# Side-chain swaps in an antibody against a SPOR domain-containing protein

The target is a SPOR domain-containing protein from Streptomyces.

Target sequence: MSTLTAQMSSDGGPWRLYVVLYGESEWPTARFASGPVPTGADRREALAALGYEVVPGAEWAWIEDSQKPDDDSTPVVLIAAVDVREQEEVTA

Starting antibody Fv, with heavy and light chains each numbered sequentially: VH: QVQLVQSGAEVKKPGASVKVSCKASGYDISKHILNWVRQAPGQGLEWMGEILPSIGNAYYDEKFQGRVTMTRDTSISTAYMELSRLRSDDTAVYYCARVVYRKKERSIYWGQGTTVTVSS VL: DIQMTQSPSFLSASVGDRVTITCRASQSVYTALAWYQQKPEKAPKRLIYKASTLESGVPSRFSGSGSGTEFTLTISSLQPEDFATYYCQQSGSDSPTFGQGTKLEIK

Predicted structure:
């Protein structure tokens, strides 16, 4: 079972949670309205709706960056990341 | 089988609100993102927003922000879309749609559509 | 918003013809593009996602190609059931948008 990365980010607008799929340009994504940072529970439910789960023992790690890379005068972007894996398929 | 069955056609006057229901069967509504899309007569499709039924989180297209509310009642496997302050250009067929992201199954399941007519 | 422009808006063709519909995005959507078929008074049906991946159960006469800003849907040998309106849709942004549609009519 392969380990993938999920990220959640905002640059002042809505929070977007997505699973990074190497070699793909279209990633499973859930969107939250602008507002409080989605809770850990909210993120797990969103990942489940995308077909993923947090790897046991993995924790969310936070990174800040600038909206324009290499230009620290631009708005801060907050990015959270965690290791995930594809959920075992349950008969639909 | 997965099915999405929507409420019946509505005729409304400008300024009123409409609430369209979408009842899911054949799957756990709480485990999948549900989208709402509309199509005005003779026009293309227009995405309105999405809801994550497990937690009730909804995200709306900017065009509808402030007029649309998406909710759900998981105990009866039903999602709702309410559009307020209706205008004649809100006349359209409204669809709910479920997107599946599974590796073995990448599909979209559509409701049958609900015609909403806004006329004076 | 990313604008999606389809061409042609109308296409008249005969059973057995090869038809091609083009979709252009106002900025790159990489391969985050889908094609939908819609028949009168029916919900849309997705035929292709990721620009070129066929949905399960979609006949192999349908194919998609392209990346970035230009995309093509091809029907290699038109069948009577293929007369419909076709839409492209981008999913490379926070607000998915659709092309205006291409109505495919019997000649």

Every structure here, and every gain, loss or tie in binding, is computed rather than measured.

1. Heavy Leu52 rests against target Ala46, heavy Ile55 against target Asp42 and Glu45, and heavy Asn57 touches target Phe32 while hydrogen-bonding to the backbone of target Arg31. Does heavy Leu52→Arg + Ile55→Val + Asn57→Ile bind more tightly than the starting design, our first baseline? No, it is predicted to bind far less tightly. No reliable bound structure emerges. Placing a charge against a small nonpolar helix residue and removing a hydrogen-bonding side chain could both hurt, but no single swap can be blamed.

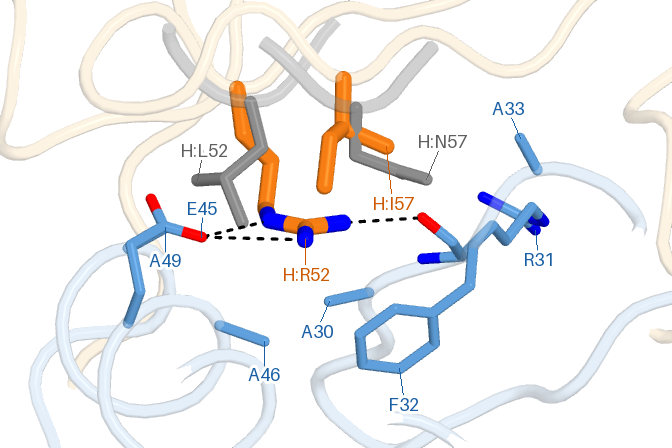
Heavy Leu52→Arg + Asn57→Ile near target Arg31, Phe32 and Ala46, with old side chains gray, new ones orange and target residues blue. These views use one predicted model apiece and draw its polar contacts as dashes; the text goes by what most predictions agree on, which may be fewer bonds.

2. Heavy Asn57 meets target Arg31 and Phe32, and light Tyr30 lies against target Ser25. How does heavy Asn57→Ser + light Tyr30→Gly alter the interaction? The predicted interaction is enhanced, and this pair enters the baseline. Heavy Ser57 hydrogen-bonds to the backbone of target Ala33, while light Gly30 only grazes target Ser25. Heavy Ile55 gains contact with target Phe32 and light Asp94 forms a salt bridge with target Arg31, although heavy Ser54 loses its hydrogen bond to target Glu45. The shorter serine may let its loop settle better, but its effect is not isolated.

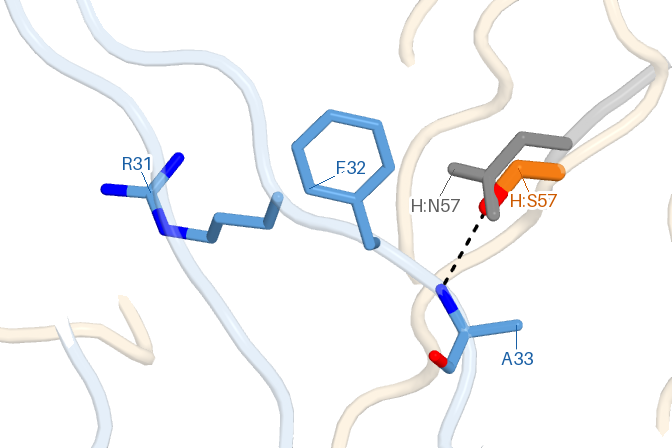
Heavy Asn57→Ser beside target Arg31, Phe32 and Ala33.

3. Light Thr31 hydrogen-bonds to target Ser25. Should light Thr31→Leu go into the next round? No, it is predicted to undermine binding. Leucine hardly reaches that serine, and a new salt bridge between heavy Arg106 and target Glu26 does not compensate. A purely hydrophobic side chain probably suits this polar target loop poorly.

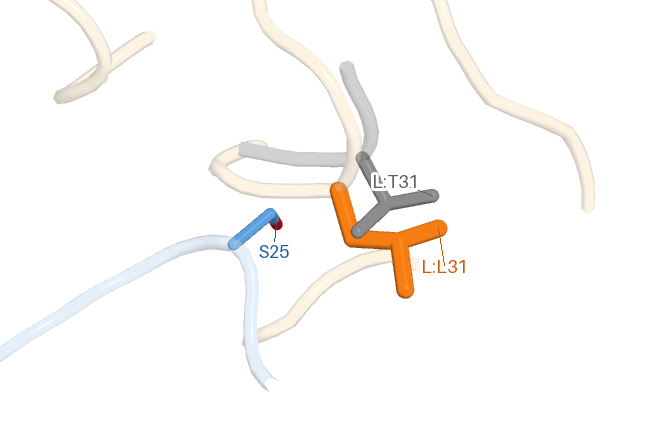
Light Thr31→Leu beside target Ser25.

4. Heavy Ser57 bonds to the backbone of target Ala33, and heavy Tyr59 presses against target Pro14 and Arg31. Does heavy Ser57→Thr + Tyr59→Asn bind more tightly than the baseline? No, its computed binding is far weaker. The complex is too uncertain to show new contacts. Losing the broad tyrosine ring is a plausible cause, though threonine's extra methyl group may also matter.

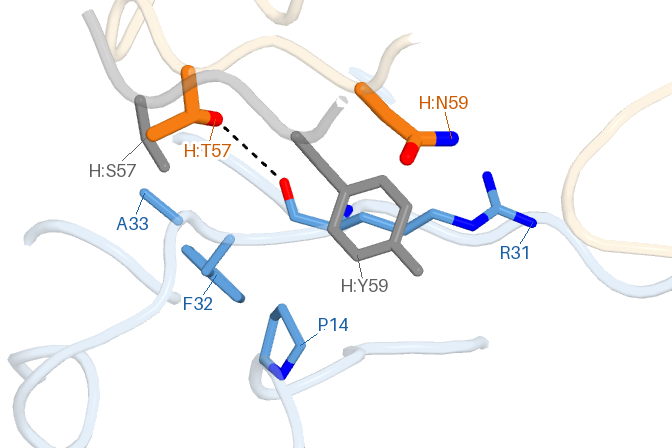
Heavy Ser57→Thr + Tyr59→Asn with target Pro14, Arg31, Phe32 and Ala33.

5. Heavy Tyr59 covers target Pro14 and Arg31, while heavy Tyr101 sits against target Pro28 and Leu50. What does heavy Tyr59→Met + Tyr101→Arg do to the interaction? The modelled interaction is greatly diminished, and the antibody cannot be placed with confidence. Both rings give way to flexible chains, one bringing a charge to a nonpolar patch. Aromatic rings often fit well against proline, so either loss could be costly.

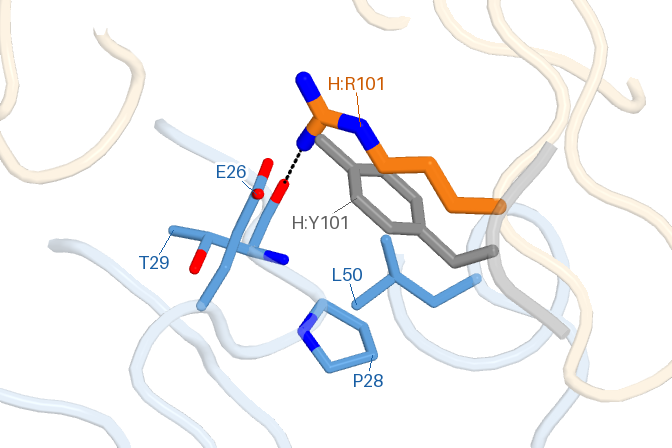
Heavy Tyr101→Arg near target Pro28 and Leu50.

6. Heavy Arg106 only brushes target Glu24 and Glu26. Should heavy Arg106→Lys be carried forward? Yes, it is predicted to boost binding, and it joins the baseline. The lysine forms a salt bridge with target Glu26. Since both side chains are positive, the advantage probably lies in geometry, with lysine's compact tip fitting this acidic loop more easily than arginine's broad one.

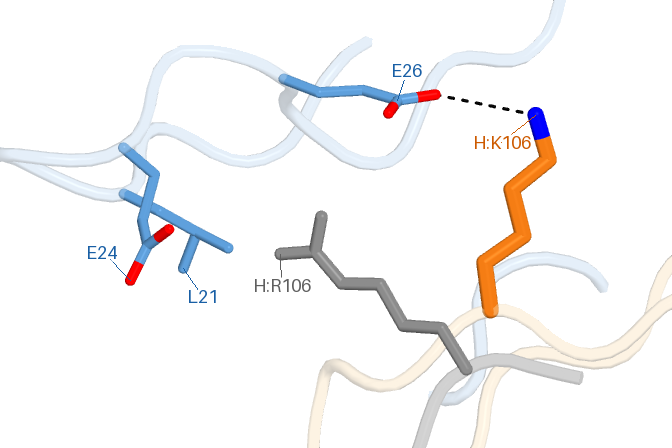
Heavy Arg106→Lys near target Leu21, Glu24 and Glu26.

7. Light Gly92 has no lasting contact with the target. Does light Gly92→Leu tighten binding? No, it is predicted to bind about as tightly as the baseline, so glycine stays. The leucine skims target Ser25. Elsewhere, heavy Leu52 gains contact with target Ala30 and Phe32, and the backbone of light Ser93 hydrogen-bonds to target Arg31. These additions bring no clear benefit, a reminder that contacts alone do not explain every outcome.

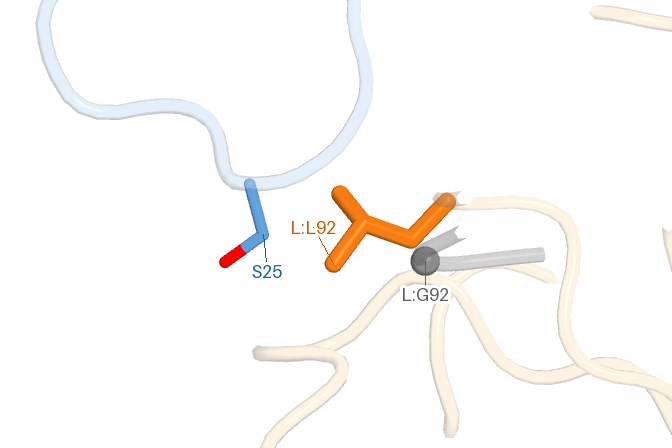
Light Gly92→Leu beside target Ser25.

8. Light Lys50 forms a salt bridge with target Glu24, light Ser91 hydrogen-bonds to target Glu26, and light Asp94 pairs with target Arg16 and Arg31. How does light Lys50→Arg + Ser91→Lys + Asp94→Trp change the interaction? It is sharply diminished in the prediction. Light Arg50 keeps the bridge to target Glu24 and reaches target Glu26, which also pairs with light Lys91. Light Trp94 lies against target Asp11 and Arg16, its backbone bonding to target Arg31. Losing aspartate's salt bridges may outweigh these contacts, although the other swaps could share the blame.

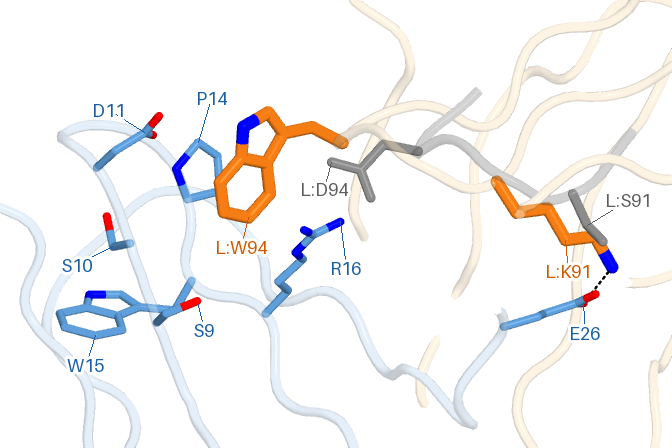
Light Ser91→Lys + Asp94→Trp near target Asp11, Arg16 and Glu26.

9. Heavy Ile55 touches target Phe32, Asp42 and Glu45, heavy Tyr101 touches target Pro28 and Leu50, and heavy Lys104 touches target Leu21. Should heavy Ile55→Leu + Tyr101→Ala + Lys104→Gly advance? No, the set is expected to undermine binding severely. There is no dependable structure to inspect. Removing the ring at heavy 101 is a reasonable suspect, as in trial 5, but again it comes with other changes.

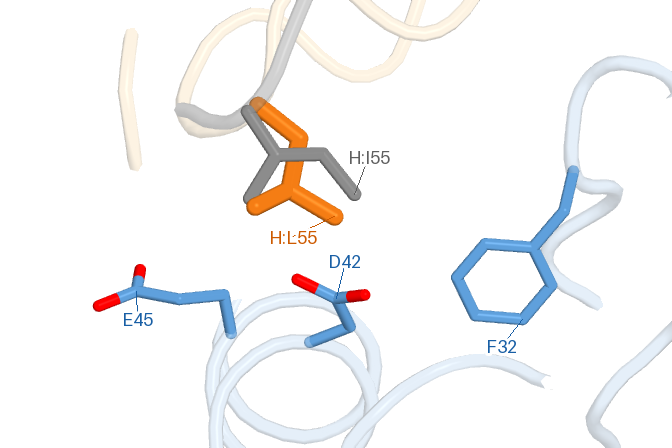
Heavy Ile55→Leu among target Phe32, Asp42 and Glu45.

10. Heavy Arg102 forms a salt bridge with target Glu89, heavy Lys104 leans on target Leu21, and light Gly30 scarcely meets target Ser25. Does heavy Arg102→His + heavy Lys104→Gly + light Gly30→Tyr bind more tightly than the baseline? Yes, predicted binding is tighter, and all three swaps are kept. The histidine touches and hydrogen-bonds to target Glu89, the new glycine grazes target Leu21, Pro28 and Tyr52, and the tyrosine again covers target Ser25. Restored packing or a less crowded heavy loop could explain the gain. Heavy Gly104 also appeared in trial 9, so a losing combination does not condemn each of its members.

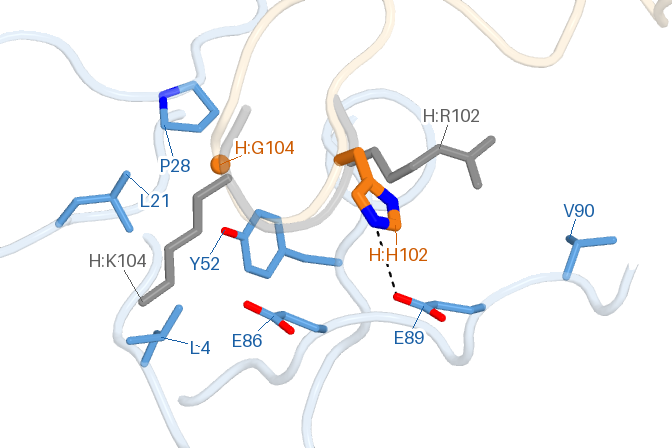
Heavy Arg102→His + Lys104→Gly near target Leu21, Pro28, Tyr52 and Glu89.

11. Heavy Gly104 makes only glancing contact with target Leu21, Pro28 and Tyr52. How does heavy Gly104→Glu affect the interaction? The computed interaction is diminished. Glutamate settles against target Leu21 but brings its negative charge close to target Glu86. Repulsion probably costs more than the packing returns.

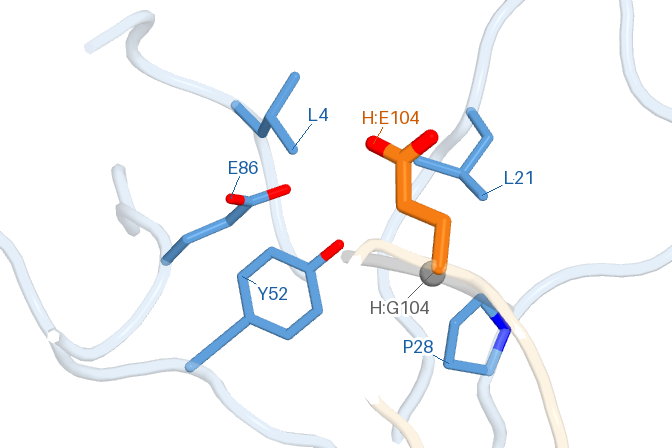
Heavy Gly104→Glu near target Leu21, Tyr52 and Glu86.

12. Heavy Ala58 just reaches target Phe32 and Ala33, while heavy Tyr59 now spans target Pro14, Arg31 and Phe32. Should heavy Ala58→Ile + Tyr59→Gly be kept? No, the pair is predicted to weaken binding. The isoleucine contacts target Ala33, with a hydrogen bond between their backbones, but the glycine retains only a faint touch on target Arg31. Despite some new packing nearby, heavy Ser57 loses its bond to target Ala33 and light Asp94 its salt bridge to target Arg31. The tyrosine may support this network, though the isoleucine could also disturb it.

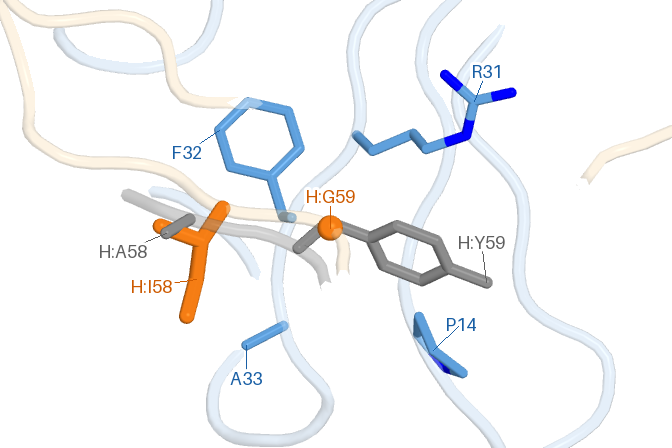
Heavy Ala58→Ile + Tyr59→Gly with target Pro14, Arg31, Phe32 and Ala33.

13. Heavy Ser57 bonds to the backbone of target Ala33, heavy Gly104 skims target Leu21, Pro28 and Tyr52, and light Thr31 bonds to target Ser25. Does heavy Ser57→Thr + heavy Gly104→Tyr + light Thr31→Leu give a tighter binder? No, modelled binding is much weaker. Heavy Thr57 keeps the hydrogen bond and adds contact with target Phe32, heavy Tyr104 rests on target Leu21 and Tyr52, and light Leu31 touches target Ser25 without bonding. The leucine was unfavorable alone in trial 3, but these contacts do not explain so large a drop.

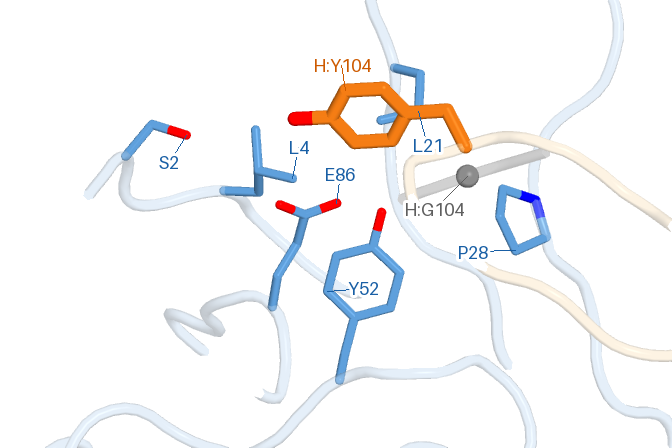
Heavy Gly104→Tyr near target Leu21, Pro28 and Tyr52.

14. Heavy Glu50 holds target Arg31 through packing, a salt bridge and a hydrogen bond to its backbone. Light Asp94 pairs with target Arg16 and Arg31, and heavy Gly104 brushes the patch around target Leu21. How does heavy Glu50→Asp + heavy Gly104→Ile + light Asp94→Trp alter the interaction? It is predicted to diminish. The shorter heavy Asp50 keeps only the salt bridge, and heavy Ile104 touches target Glu24. Light Trp94 lies against target Pro14 and Arg16 and keeps a backbone bond to target Arg31, but cannot pair charges. A poorer hold on the target's arginines is a likely contributor.

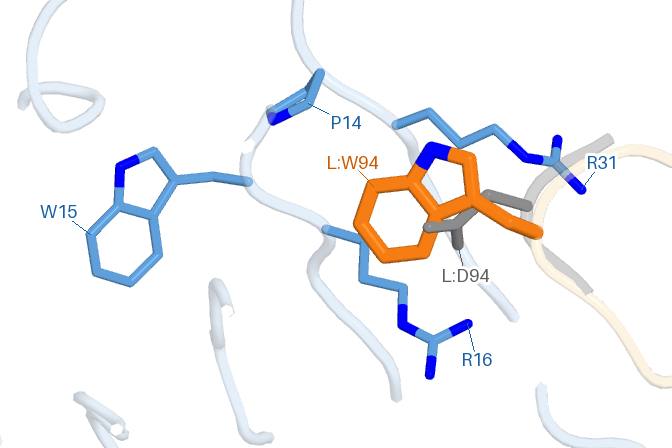
Light Asp94→Trp near target Pro14, Arg16 and Arg31.

15. Light Thr31 still hydrogen-bonds to target Ser25. Should light Thr31→Glu go into the next round? It is optional: predicted binding is about the same, and the baseline keeps threonine. Glutamate rests against the serine without the hydrogen bond. Read beside trial 3, this suggests that polarity matters more here than that particular bond.

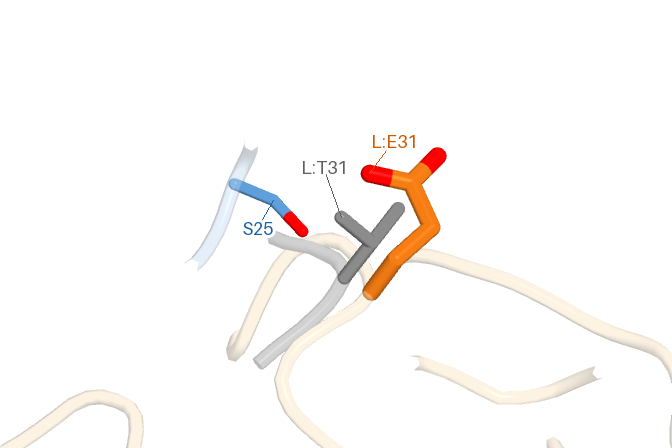
Light Thr31→Glu beside target Ser25.

16. Heavy Lys103 lies against target Glu86, and light Thr31 bonds to target Ser25. Does heavy Lys103→Arg + light Thr31→Glu bind more tightly than the baseline? No, it is predicted to bind about as tightly, and neither swap is kept. The arginine adds a salt bridge to target Glu86, while light Glu31 hardly meets target Ser25. Since the light swap was neutral alone, the bridge seems to add little, perhaps because pairing charges requires them to shed water.

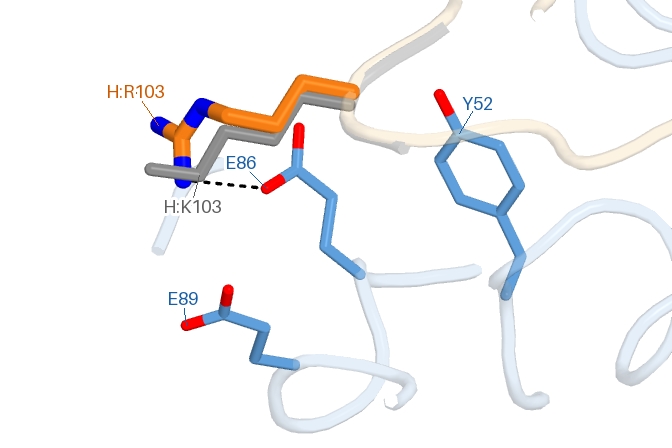
Heavy Lys103→Arg near target Tyr52, Glu86 and Glu89.

The best design is the baseline from trial 10, which has a confidently modelled interface and is predicted to bind far better than the start. It carries heavy Asn57→Ser + Arg102→His + Lys104→Gly + Arg106→Lys, with light 30 back at its starting tyrosine.

Final sequence: VH: QVQLVQSGAEVKKPGASVKVSCKASGYDISKHILNWVRQAPGQGLEWMGEILPSIGSAYYDEKFQGRVTMTRDTSISTAYMELSRLRSDDTAVYYCARVVYHKGEKSIYWGQGTTVTVSS VL: DIQMTQSPSFLSASVGDRVTITCRASQSVYTALAWYQQKPEKAPKRLIYKASTLESGVPSRFSGSGSGTEFTLTISSLQPEDFATYYCQQSGSDSPTFGQGTKLEIK

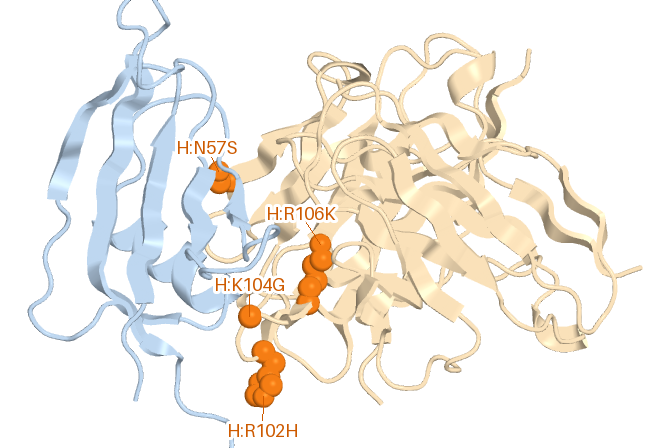
The final complex, with the target pale blue, the antibody pale orange and side chains that differ from the start as orange spheres.

Against this target, the predictions favor charges matched patch by patch. Acidic heavy Glu50 and light Asp94 hold target Arg31, and the aspartate also reaches target Arg16. Basic light Lys50 and heavy Lys106 meet target Glu24 and Glu26, supported by a hydrogen bond from light Ser91. Lysine at heavy 106 is the only predicted gain traced to a single swap.

They also favor tyrosines at heavy 59 and 101, against target Pro14 and Pro28, and hydrophobic heavy Leu52 and Ile55 along the target helix, although that evidence comes from combined swaps. Polar side chains suit the target's loops: heavy Ser57 at target Ala33, heavy His102 at target Glu89, and threonine or glutamate at light 31 beside target Ser25. At heavy 104, the best design has glycine.

The predictions argue against leucine at light 31, a negative charge at heavy 104, and combinations that remove the heavy 59 or 101 rings or the acid at light 94. Extra bulk or an extra salt bridge does not by itself ensure tighter predicted binding.